Substitutions in a minibinder against ribosome-binding factor A

The target was ribosome-binding factor A from Sulfurimonas sp.

Target sequence: MTEAQIKLKRTESVLLELVPKALGQMNDKRLHELDILEVKCSRGKSDAKVYINPHQLKEQEKRDYLKLLRKARPIVETFCLKDQGWYRCPTFTFEFDEQLEKSKNIDDLFSKIAKRNKDEEEA

Starting binder sequence: SRRLRRQLYYRLKYKLTKRVRYLIDRFADDGRGLERIAEAYRRAEKLLDRFKEGDEEEAEEVSRRIRRIFQ

In silico complex, binder last:
Amino acid sequence: MTEAQIKLKRTESVLLELVPKALGQMNDKRLHELDILEVKCSRGKSDAKVYINPHQLKEQEKRDYLKLLRKARPIVETFCLKDQGWYRCPTFTFEFDEQLEKSKNIDDLFSKIAKRNKDEEEA
Amino acid sequence: SRRLRRQLYYRLKYKLTKRVRYLIDRFADDGRGLERIAEAYRRAEKLLDRFKEGDEEEAEEVSRRIRRIFQ
Repeated sequence: MTEAQIKLKRTESVLLELVPKALGQMNDKRLHELDILEVKCSRGKSDAKVYINPHQLKEQEKRDYLKLLRKARPIVETFCLKDQGWYRCPTFTFEFDEQLEKSKNIDDLFSKIAKRNKDEEEA
Repeated sequence: SRRLRRQLYYRLKYKLTKRVRYLIDRFADDGRGLERIAEAYRRAEKLLDRFKEGDEEEAEEVSRRIRRIFQ
């Protein structure tokens, strides 16, 4: 792992702590409910993607939250700048991740594998 | 707090899901490898369930134990 990659991962870890704190300080309590899963920065730190747990949200609810987050973005960026004393903060893009929804498929897959292997042994 | 614990739980589950999907793809044609991955996944899920239920163990320690399960 290169020195630049190490610094990038440190920035991502810091943002993973700061973004929820910034959202939790806002007056809109709906932003307090969001689980921040991961922050991925571009190599030059110009952009950062913030991945959010889709949880039980319907598609329209996700769109509504993304509108709120876009309005909150400058406040979140300013919070991170002030907290860290950085010269520059990445521009945030907020996305709902789907990996956690796919975890139900993992359980199903392994159940099928275990059953198939047992059947072959008995045959 | 309960909210912080919930967020940490989902971060751990998120990382576990990504790791397991990677391993399934890597060992797609290895039935015994897939069985070992499934056993490791079940053990990791039990650790996550205990953490979600309020086990005193820190999220970082749970993460380390999960990584060891997959070594």

Binding was never measured; all structures and outcomes described here were computed predictions.

The first design, R21S+A38G+Y41W, strengthened the predicted interaction and became the working design. In binder helix 2, Tyr41 had rested against target Ile106 and Phe110; the larger Trp41 kept both, reached Ser103 and hydrogen-bonded to Asp107. Binder Ser21 and Gly38 gave up most of their predecessors' contacts. Tryptophan plausibly drove the gain, but was not tested alone.

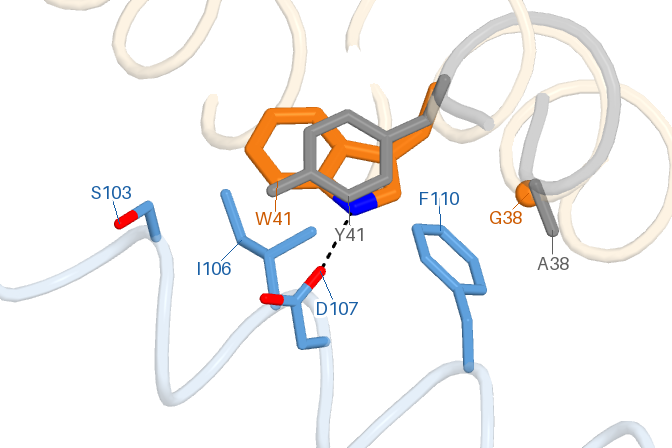
Y41W and A38G near target Ser103, Ile106, Asp107 and Phe110, with old side chains gray, new ones orange and target residues blue. In every panel, a dashed line is a polar contact in that particular model; some don't hold up in repeat predictions, and the text doesn't count them.

The S21N+L34Y+E45A variant was expected to bind less tightly than the working design. Binder Asn21 gained a hydrogen bond to target Gln99, and Tyr34 stayed against target Ile113. However, binder Thr17, Ile24 and Trp41 each lost some packing, suggesting a poorer overall fit.

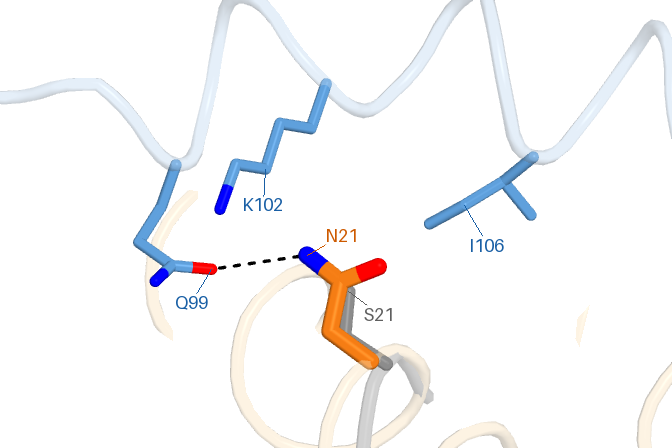
S21N near target Gln99, Lys102 and Ile106.

R11K+L34K pushed predicted binding sharply downward. In binder helix 1, Arg11 had hydrogen-bonded to the backbone of target Leu16 and Ile36, which lysine failed to do despite its equal charge. Binder Lys34 lost leucine's nonpolar contact with target Ile113. Either loss could have contributed.

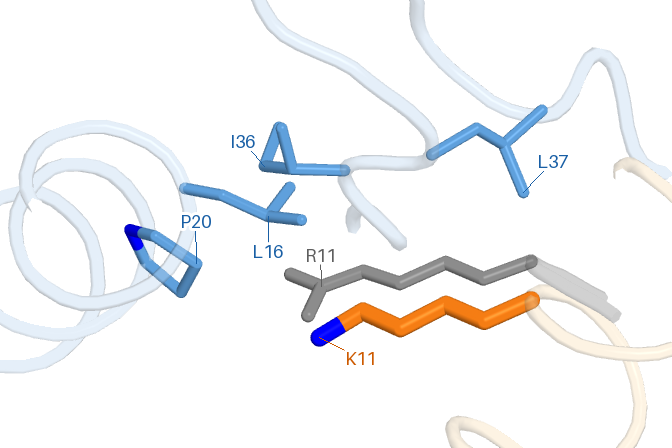
R11K near target Leu16, Pro20, Ile36 and Leu37.

R11M+W41V+R42M was highly unfavorable for modelled binding, and the binder could not be placed reliably. The substitutions removed two arginines that had bonded to the target backbone and the ring that had covered target Ile106 and Phe110, probably loosening both binder helices.

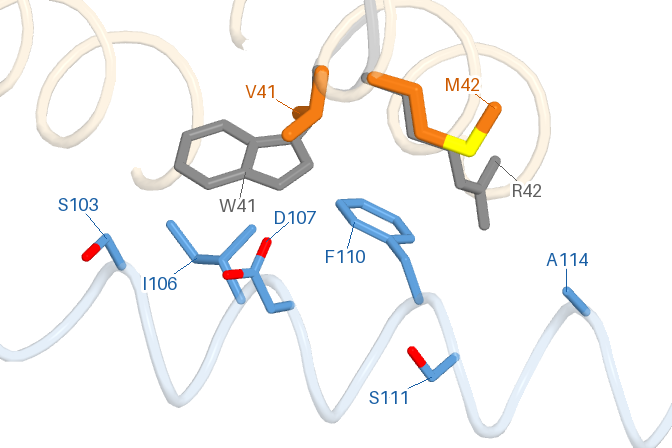
W41V and R42M, laid onto the earlier pose, near target Ile106, Asp107 and Phe110.

When R6I+Y10D+Y14M was introduced, predicted binding declined steeply, leaving no dependable complex. Binder Arg6 had paired with target Asp35, Tyr10 had contacted target His55 and Leu100, and Tyr14 had hydrogen-bonded to target Glu38 amid broad packing. Placing an aspartate near this acidic surface may have compounded the losses.

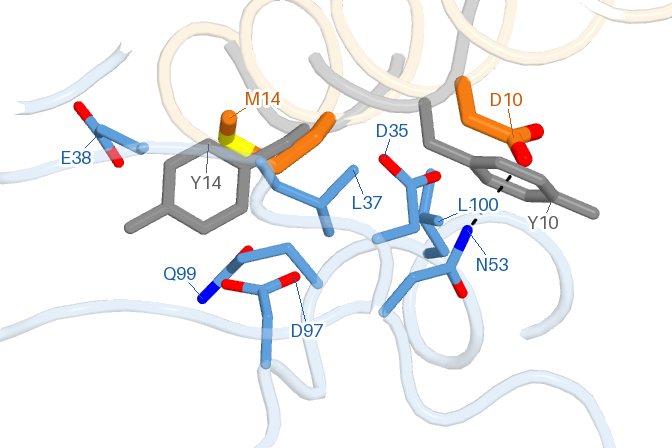
Y14M and Y10D near target Asp35, Glu38, Asp97 and Leu100.

L34Q+G38S weakened the modelled interaction. Binder Ser38 gained contact with target Phe110, but polar Gln34 only grazed target Ile113, and binder Ile24 lost its hold on target Ile106 and Leu109. Reduced hydrophobic packing was a likely cause.

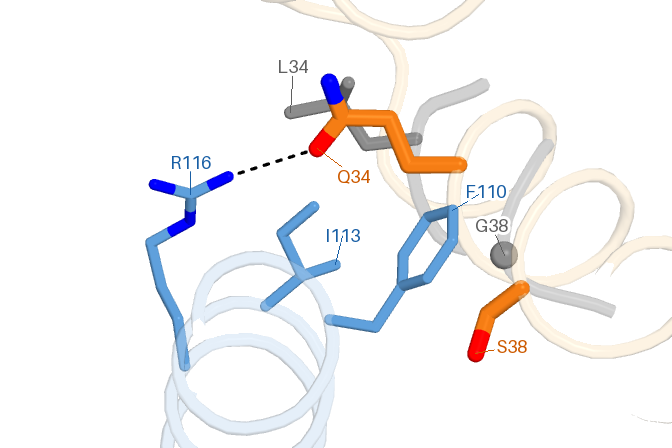
G38S and L34Q near target Phe110, Ile113 and Arg116.

The T17V+E45K variant was predicted to bind far more tightly and became the working design. Binder Glu45 had sat near the like-charged target Asp107, whereas Lys45 formed a salt bridge with it. Binder Val17 retained only threonine's contact with target Ser103. Relief of repulsion may have helped, although the earlier design containing E45A had fared worse and valine's share was not isolated.

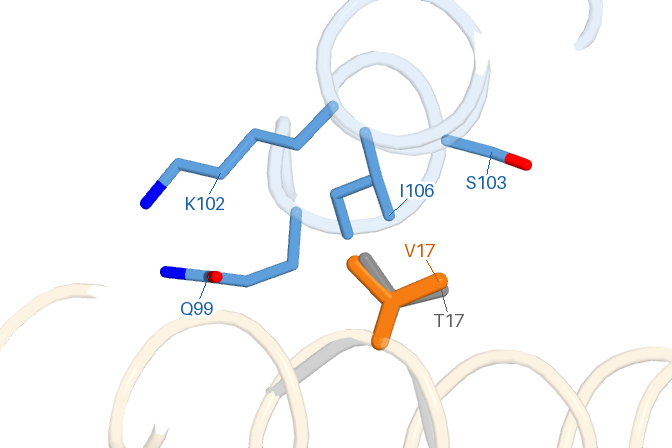
T17V near target Gln99, Lys102, Ser103 and Ile106.

K18R+R42A left predicted binding essentially unmoved and was not retained. Binder Arg18 preserved lysine's salt bridge to target Glu38 but approached the positive target Lys40. Binder Arg42 had by then only brushed target Phe110, so alanine apparently sacrificed little.

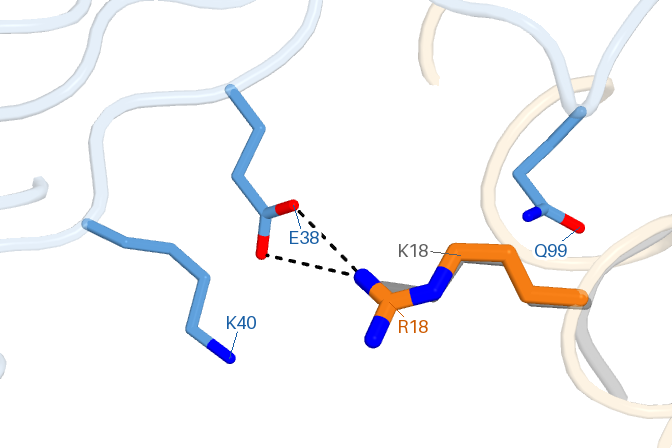
K18R near target Glu38, Lys40 and Gln99.

Y10L+E35N+R42W was favorable for predicted binding and was carried forward. Binder Trp42 lay against target Asp107 and Phe110, where arginine had made little contact. Binder Leu10 traded target His55 and Leu100 for Asp35, while binder Asn35 kept the hydrogen bond to target Asn117. The added aromatic surface may have outweighed polar contacts lost by binder Arg6 and Gln7.

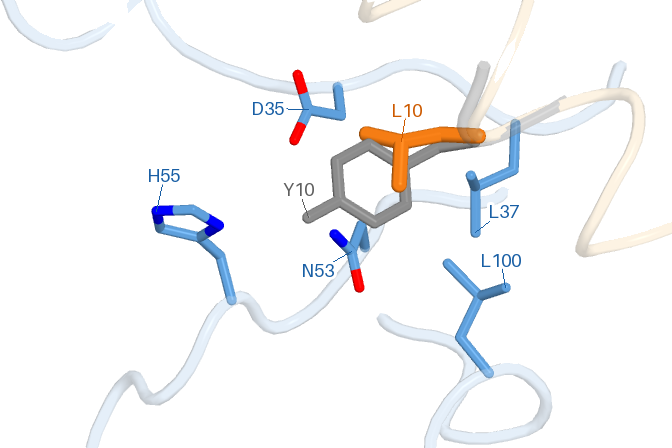
Y10L near target Asp35, His55 and Leu100.

When R6H+Y14N+I24W entered the working design, predicted binding fell sharply. Binder Tyr14 had spanned target Leu37, Glu38, Asp97, Gln99 and Leu100, of which the shorter asparagine reached only Leu37. Binder His6 lost the salt bridge to target Asp35, and Trp24 exchanged target Ile106 for Ile113.

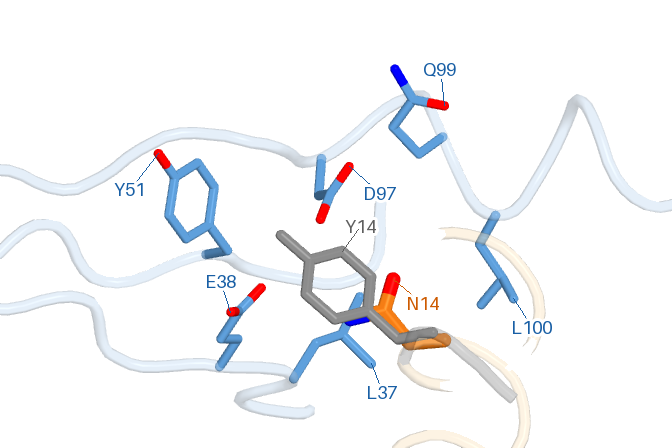
Y14N near target Leu37, Glu38, Asp97 and Leu100.

R3S+I24S+G38V greatly weakened the computed interaction. Binder Ile24 had nestled against target Ile106, Leu109 and Phe110, a hydrophobic patch that small, polar serine scarcely reached. New contact between binder Val38 and target Phe110 evidently did not compensate, and binder Arg3 had little contact to lose.

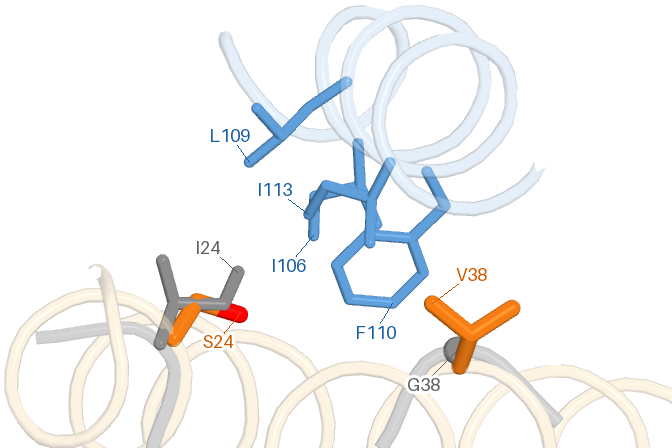
I24S and G38V near target Ile106, Leu109 and Phe110.

The K13P+Y14N+N35I variant was expected to bind far less tightly and yielded no trustworthy bound arrangement. It removed the binder's Tyr14 ring again, along with the amide that had bonded to target Asn117. Proline, replacing a lysine that lay against target Leu100, may also have distorted helix 1.

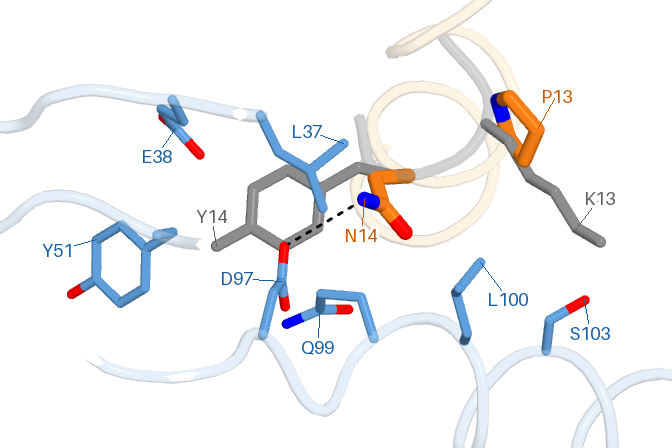
Y14N and K13P near target Glu38, Asp97, Leu100 and Ser103.

L10F+K13E+W41K drove predicted binding steeply downward, again leaving the binder's position uncertain. Lysine was unlikely to reproduce the broad contact of binder Trp41 with target Ile106 and Phe110, although the substitutions beside target Asp35 and Leu100 could also have mattered.

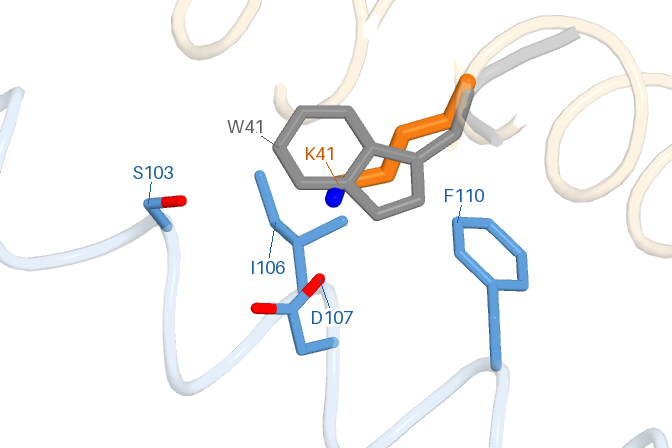
W41K, laid onto the earlier pose, near target Ser103, Ile106, Asp107 and Phe110.

Q7L+R11Q+K18R was neutral for predicted binding and was not adopted. Unlike the earlier lysine, binder Gln11 kept the hydrogen bond to the backbone of target Ile36 and the packing against Leu37, suggesting that these mattered more than charge. Binder Leu7 added contact with target Pro20 and Asp35, which may have masked a cost.

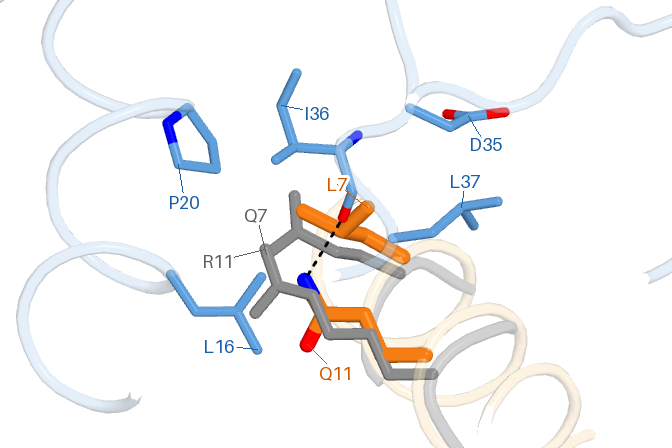
R11Q and Q7L near target Leu16, Pro20, Asp35 and Ile36.

With S21N+I24A+G38Y, modelled binding declined markedly. Binder Asn21 and Tyr38 reached target Ile106 and Phe110, respectively, but Ala24 kept only a glancing contact with target Leu109. Binder Tyr14 also lost its bond to target Glu38, hinting that the shortened residue 24 or the bulky residue 38 had shifted the interface.

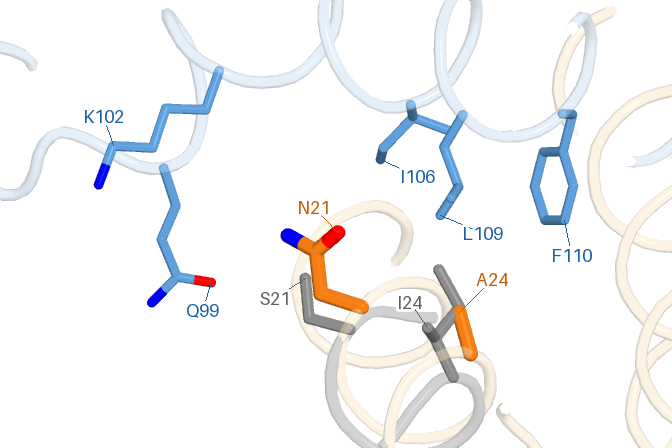
I24A and S21N near target Ile106, Leu109 and Phe110.

R3F+K45N left the predicted interaction about the same and was not kept. Binder Phe3, like arginine, merely skimmed target His32. Binder Asn45 lost the salt bridge to target Asp107, while Lys13 gained a hydrogen bond to target Ser103, so the bridge appeared dispensable or replaceable.

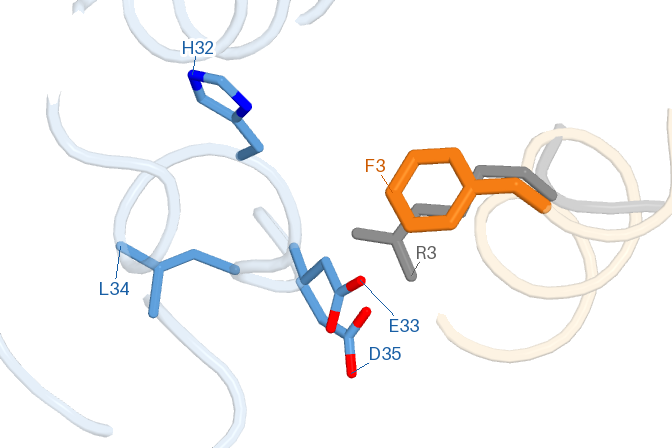
R3F near target His32, Glu33 and Asp35.

The R3W+L10V+K13Y variant was predicted to bind less tightly. Binder Trp3 reached target Pro20, Val10 stayed against target Asp35, and Tyr13 contacted target Ser103 as well as Leu100. These contacts did not explain the decline.

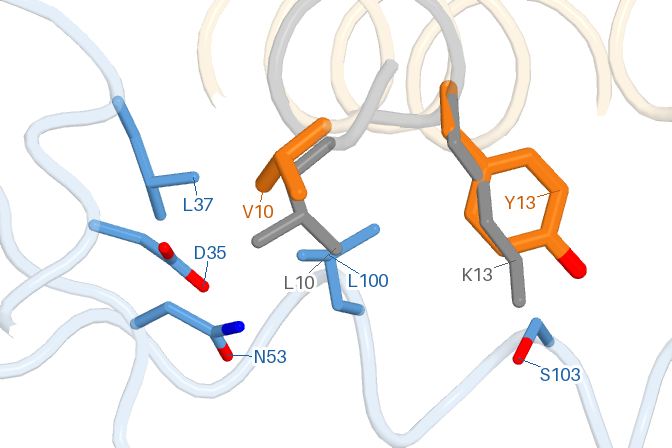
L10V and K13Y near target Asp35, Leu100 and Ser103.

R6K+K45L moved predicted binding in neither direction, and the working design stood. The binder lost its salt bridges to target Asp35 and Asp107, while its Val20 gained contact with target Phe110. This again suggested that position 45 did not require a positive charge.

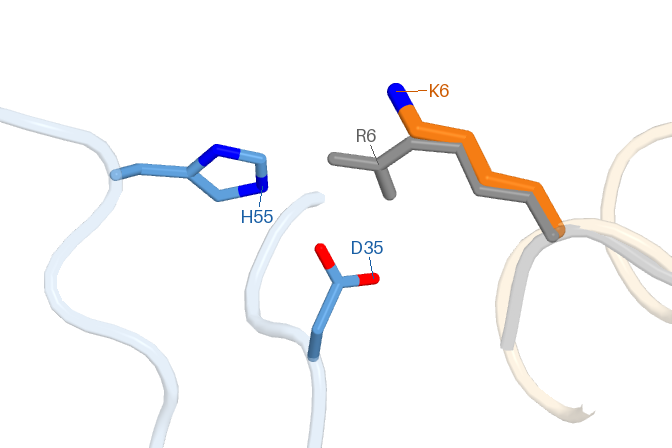
R6K near target Asp35 and His55.

K13R+N35A+W42R was strongly unfavorable for predicted binding. Binder Arg13 still met target Leu100, but Ala35 lost the hydrogen bond to target Asn117, and Arg42 lacked tryptophan's contacts with target Asp107 and Phe110. Binder Tyr14, Ile24 and Trp41 also lost contacts, consistent with a loosening that spread from helix 2.

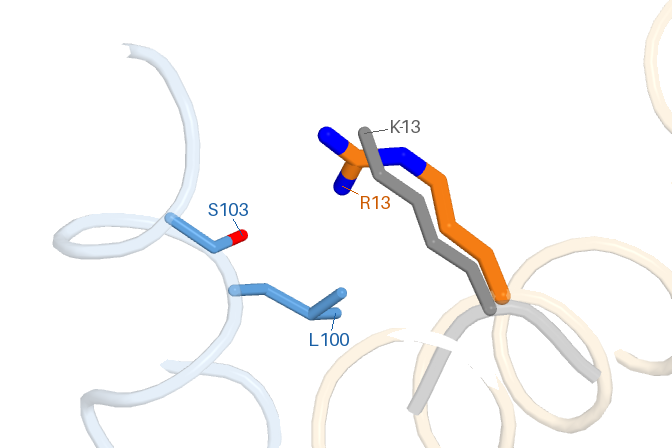
K13R near target Leu100 and Ser103.

The best design overall was Y10L+T17V+R21S+E35N+A38G+Y41W+R42W+E45K. It was predicted to bind far better than the starting binder, with a confidently modelled interface.

Final binder sequence: SRRLRRQLYLRLKYKLVKRVSYLIDRFADDGRGLNRIGEAWWRAKKLLDRFKEGDEEEAEEVSRRIRRIFQ

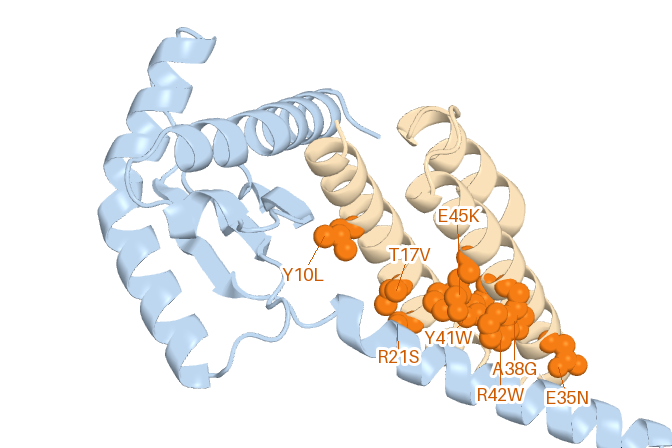
The final complex, with the target pale blue, the binder pale orange and side chains that differ from the start as orange spheres.

Overall, the predictions favored hydrophobic coverage of the target helix bearing Ile106, Leu109, Phe110 and Ile113. The binder supplied this through aliphatic Val20, Ile24, Leu34 and Ile37 and aromatic Trp41 and Trp42, with a hydrogen bond from position 35 to target Asn117. In helix 1, they favored tyrosine at 14, a positive side chain at 18 facing target Glu38, and a residue at 11 able to bond to the backbone of target Ile36, either arginine or possibly glutamine. Binder position 45 accepted lysine, asparagine or leucine, and an acidic residue there, beside target Asp107, was probably best avoided.

The predictions disfavored designs that shortened binder Ile24, replaced Tyr14 or Trp41, put polar residues at 34 or enlarged Gly38. Because substitutions were always made in combination, each of these preferences remained an inference.